Q: How does this starting nanobody sit on its target, a bacterial YcfA family protein?

Target: MPKKIRELKAILRKAGFICLKDRGKGSHTVWEHPNVEKNVILSGKDGRDAQRYQEKRVEEAVKEAKKNEQS

Starting binder: QVQLVETGGGLVQPGGSLRLSCTASGFSVSVRYMNWVRQAPGKGLEWLSSILKSGSFKTYADSVKGRFTISRDNAKNTLYLQMNSLQPDDTAVYFCARTLMIGRVFILAYWGQGTQVTVSS

A: In CDR1, binder V31 and R32 meet target E37, while binder Y33 lies against target E32 and P34. From CDR2, K53 reaches the target loop around V36 to N39. In CDR3, T99, M101 and F106 gather around target P34, and other residues reach target K14, E69 and S71. Numbering is sequential along each chain, with no antibody scheme.

All structures and changes in binding are computed, and none is confirmed by measurement. Each step mutates the template, meaning the best design so far, and only predicted improvements carry forward.

Q: Does the R32F variant bind better or worse than the template?

A: Worse; binding is predicted to drop. Binder R32 forms a salt bridge with target E37, which an uncharged ring cannot reproduce. The variant has no reliable modelled pose, so blaming the lost charge pair is an inference.

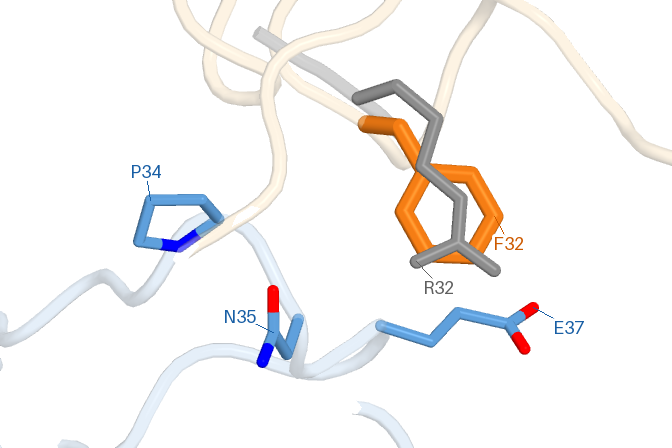
R32F near target P34, N35 and E37, with the old side chain gray, the new one orange and target residues blue. Only one of the repeated predictions is pictured each time, with dashes for its possible hydrogen bonds; a bond that most other predictions lack is treated as absent in the text.

Q: Does K53R favor or disfavor binding?

A: It disfavors binding in the prediction. Binder K53 rests on target E32 and hydrogen-bonds to target N39 and the backbone of V36 and E37. The arginine variant cannot be placed with confidence. It keeps the charge, but its broad, flat tip may not fit where lysine's compact one does.

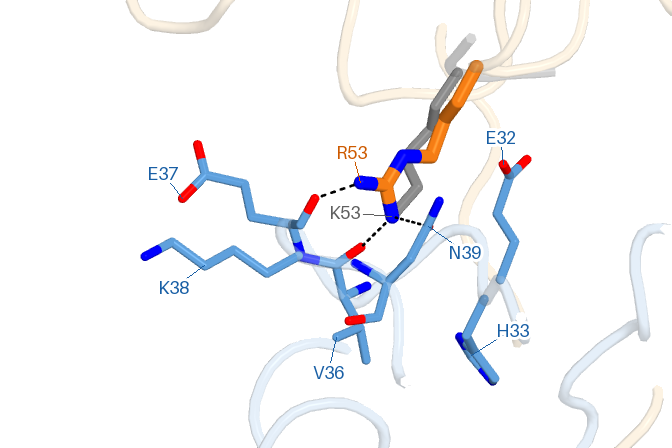
K53R beside target E32, V36, E37 and N39.

Q: Would T99I hurt the binder's grip?

A: Yes, it is expected to weaken it. Binder T99 sits against target P34, and the pose with isoleucine is uncertain. The extra bulk or the missing hydroxyl could be responsible.

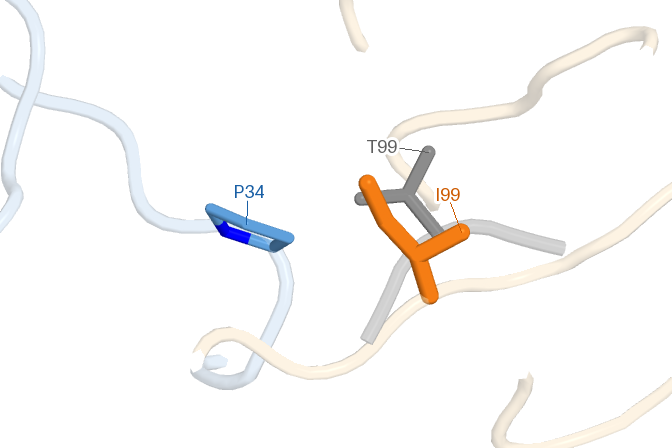
T99I beside target P34.

Q: What is the expected effect of S54D?

A: Essentially none, so serine stays. Binder S54 only grazes target R23, whereas aspartate forms a salt bridge with it. The cost of drawing both charges out of water may cancel the benefit.

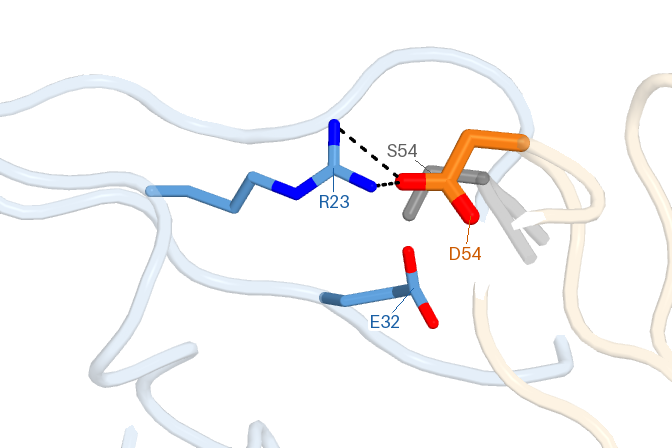
S54D with target R23 and E32.

Q: After Y33W, does binding go down?

A: No, predicted binding goes up, and W33 joins the template. Binder Y33 hydrogen-bonds to target E32 and lies against E32 and P34. Tryptophan lacks that bond in this model but extends the packing to target I18 and H33, while binder K53 gains a backbone hydrogen bond to target E32. The larger ring probably covers this partly nonpolar patch more fully.

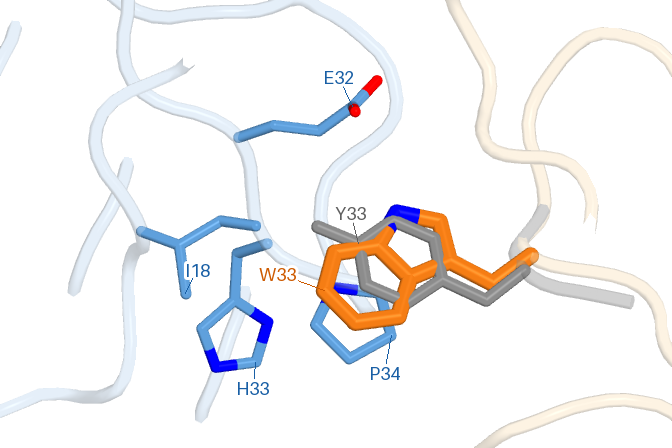
Y33W with target I18, E32, H33 and P34.

Q: Is L100I better or worse than this new template?

A: Neither; it is predicted to bind about the same. Binder L100 brushes target N35, N68 and S71, and isoleucine is similarly marginal near target P34, N35, E69 and S71. Neither shape seems engaged enough to matter.

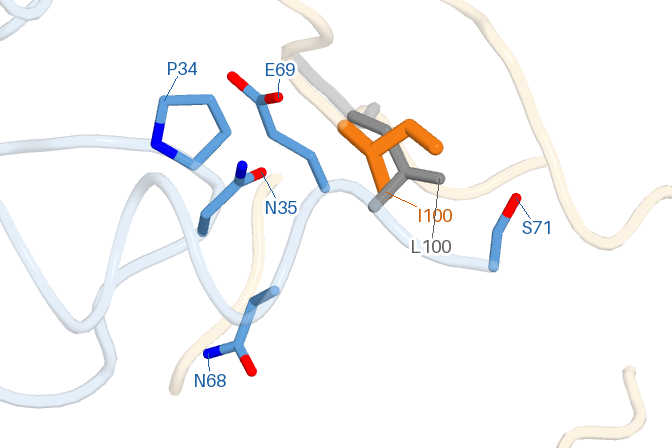
L100I near target P34, N35, N68, E69 and S71.

Q: Does F106S work for or against binding?

A: It does neither in the prediction. Binder F106 leans on target P34, while serine makes no lasting contact. The ring appears dispensable, perhaps because other binder residues also cover that proline.

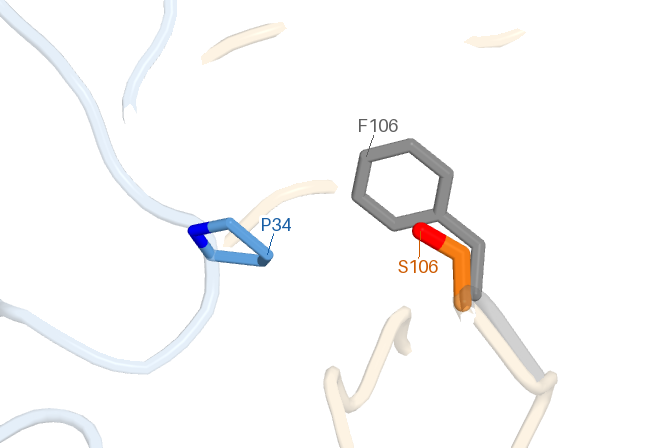
F106S beside target P34.

Q: Would F57E loosen the binder's hold?

A: No, modelled binding holds steady. Binder F57 skims target R23, and glutamate ends up near the like charge of target D22. Any repulsion seems mild, possibly because water screens it.

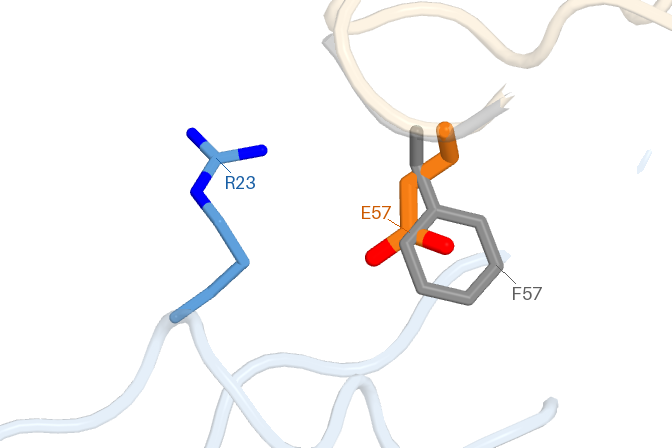
F57E near target R23.

Q: What should I expect from T99I now that W33 is present?

A: It is expected to diminish binding again. Both side chains contact target P34, but with isoleucine, binder Y110 loses its hydrogen bond to the backbone of target S71. This step suggests that the larger, nonpolar residue shifts how CDR3 sits.

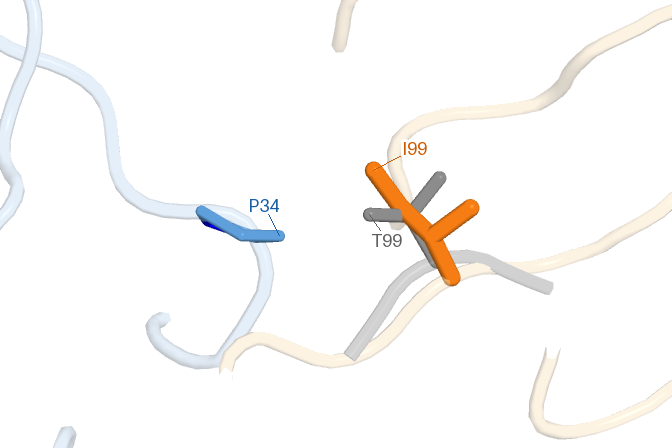
T99I with target P34.

Q: Does binding fall with K53G?

A: Yes, it is predicted to fall. Glycine keeps the backbone hydrogen bond to target E32, but loses lysine's packing there and its bonds to target V36, E37 and N39. Binder R32 gains some packing on target E37, apparently too little to compensate.

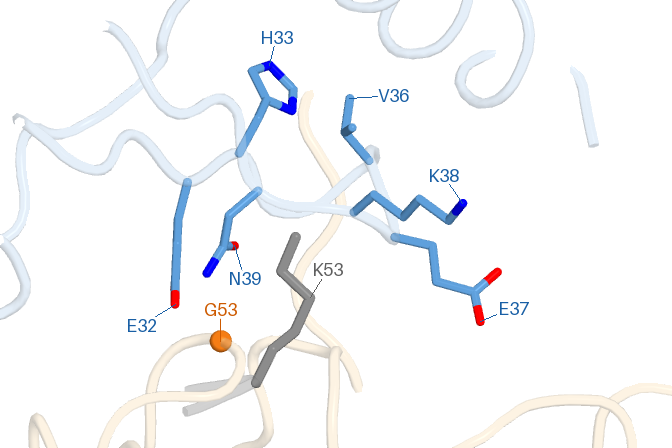
K53G beside target E32, V36, E37 and N39.

Q: And does K53P bind better or worse than the template?

A: Far worse, by prediction, and no trustworthy pose emerges. Proline cannot supply lysine's side-chain bonds to the target loop. It also lacks a backbone NH and restricts the chain, so it may disrupt the bond to target E32 that even glycine keeps.

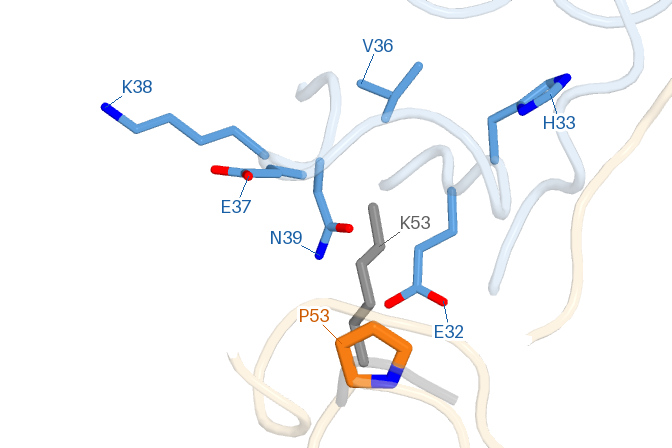
K53P with target E32, V36, E37 and N39.

Q: Does R32F favor or disfavor binding on the W33 template?

A: It strongly disfavors predicted binding. The template has the salt bridge from binder R32 to target E37, while the variant's placement is unresolved. Better packing next door does not seem to make that charge expendable.

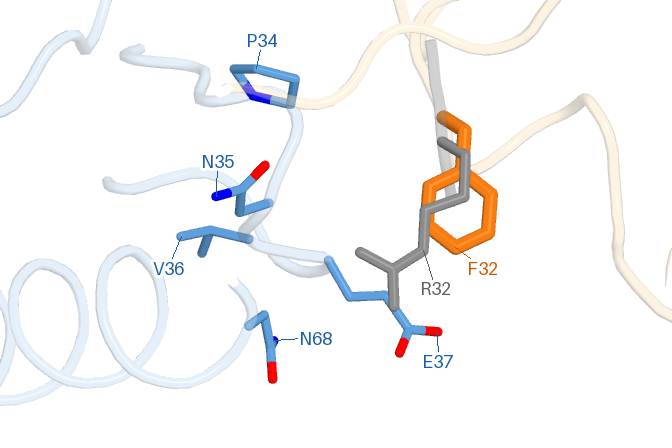
R32F near target P34, N35, V36, E37 and N68.

Q: Would R104Q weaken the grip?

A: No, binding is expected to hold. Binder R104 lies against target K14 and hydrogen-bonds to its backbone, while glutamine hardly reaches it. Elsewhere, binder S54 gains a hydrogen bond to target E32. That may offset the loss, or the arginine may simply contribute little.

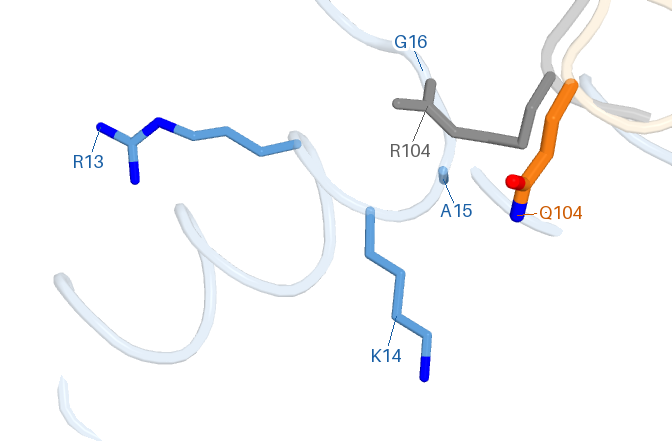
R104Q beside target R13, K14, A15 and G16.

Q: What effect is S56E expected to have?

A: No appreciable effect. Binder S56 has only a glancing contact with target R23. Glutamate settles against that arginine, but no salt bridge appears, and the added contact seems to be worth little.

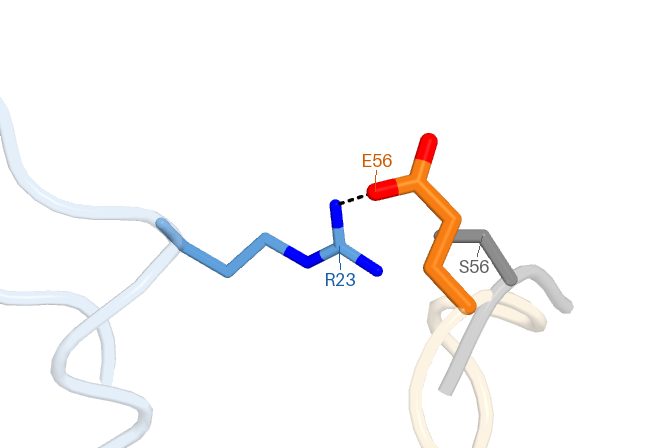
S56E beside target R23.

Q: After R32I, does binding decline?

A: Yes, computed binding declines sharply. Isoleucine is short, branched and uncharged, so it cannot replace binder R32's salt bridge to target E37. There is no dependable pose to inspect, but the result agrees with phenylalanine's in suggesting that nonpolar side chains suit this site poorly.

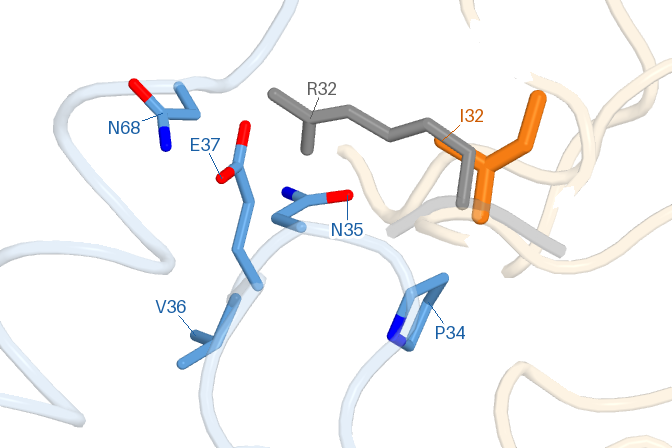
R32I near target P34, N35, V36, E37 and N68.

Q: How does the S54M variant compare with the template?

A: It is predicted to bind better, and M54 joins W33 in the template. Binder S54 makes only faint contact with target L20, R23 and E32. Methionine packs against L20 and R23, and its backbone hydrogen-bonds to E32. Since aspartate brought no gain, this spot seems to reward a flexible nonpolar chain that can meet the leucine and the arginine's hydrocarbon stem.

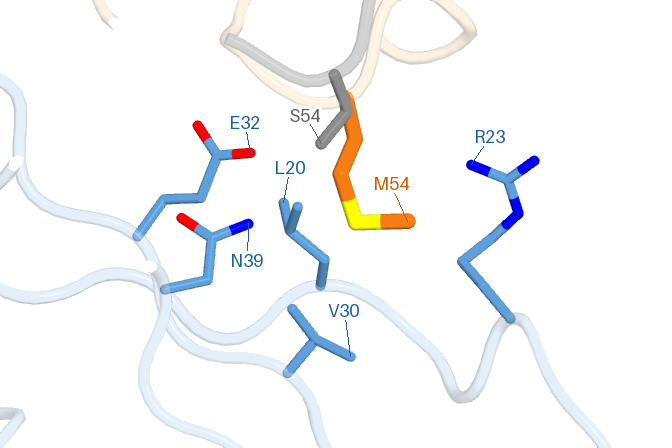
S54M with target L20, R23, V30 and E32.

Q: Does R104E help or hinder binding?

A: Neither, in the prediction, so arginine stays. In this template, binder R104 hydrogen-bonds to the backbone of target R13 and K14, whereas glutamate keeps no stable contact. Tolerance of even a charge reversal suggests that those bonds add little.

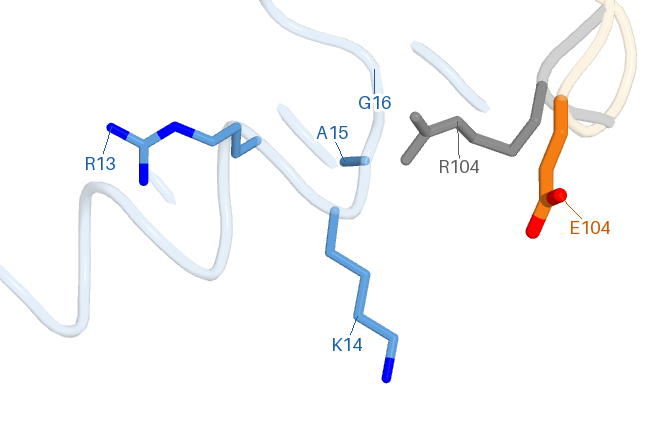
R104E beside target R13, K14, A15 and G16.

Q: Would G55E hurt the hold on the target?

A: No, it is predicted to improve it, and E55 enters the template. Neither glycine nor glutamate here touches the target consistently, and binder I102 loses its packing on target E69. The contacts do not explain this step's gain.

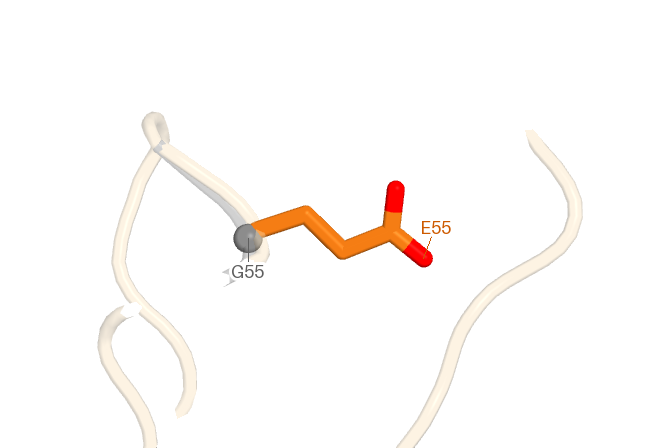
G55E, with no target residue close enough to be drawn.

Q: Which design ranks best overall?

A: The one carrying Y33W, S54M and G55E. Its predicted binding is far better than the start's, and its interface is modelled with confidence.

Final binder: QVQLVETGGGLVQPGGSLRLSCTASGFSVSVRWMNWVRQAPGKGLEWLSSILKMESFKTYADSVKGRFTISRDNAKNTLYLQMNSLQPDDTAVYFCARTLMIGRVFILAYWGQGTQVTVSS

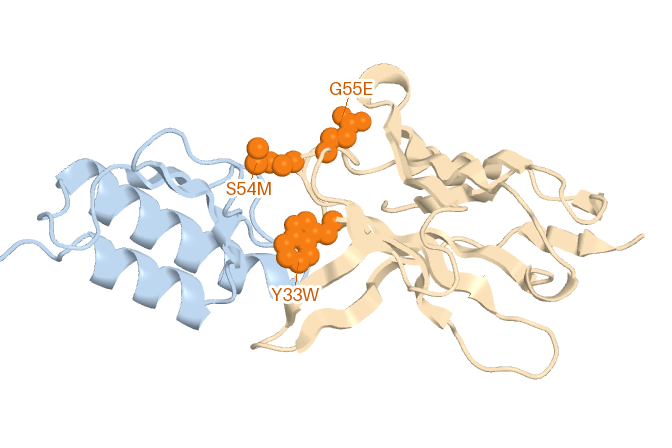
The final complex, with the target pale blue, the binder pale orange and side chains that differ from the start as orange spheres.

Q: What does this target want from a binder?

A: The predictions favor a precise polar grip on the target loop from H33 to N39. Binder R32 pairs with target E37, and binder K53 bonds to the loop's backbone and target N39. Beside that grip they favor broad packing: a large aromatic at binder 33 over target I18, E32, H33 and P34, and a flexible nonpolar chain at binder 54 against target L20 and R23. In the final model, binder W33 also hydrogen-bonds to target E32.

Threonine is preferred to isoleucine at binder 99, and glutamate to glycine at binder 55, the latter for no evident reason. Binder M101 contacts target G16 and H33 to N35, but no mutation tests its importance. Binder positions 56, 57, 100, 104 and 106 tolerate the substitutions tried, with no predicted gain.

The predictions argue against nonpolar replacements for binder R32, and against exchanging binder K53 for glycine, for proline above all, or even for the similarly charged arginine.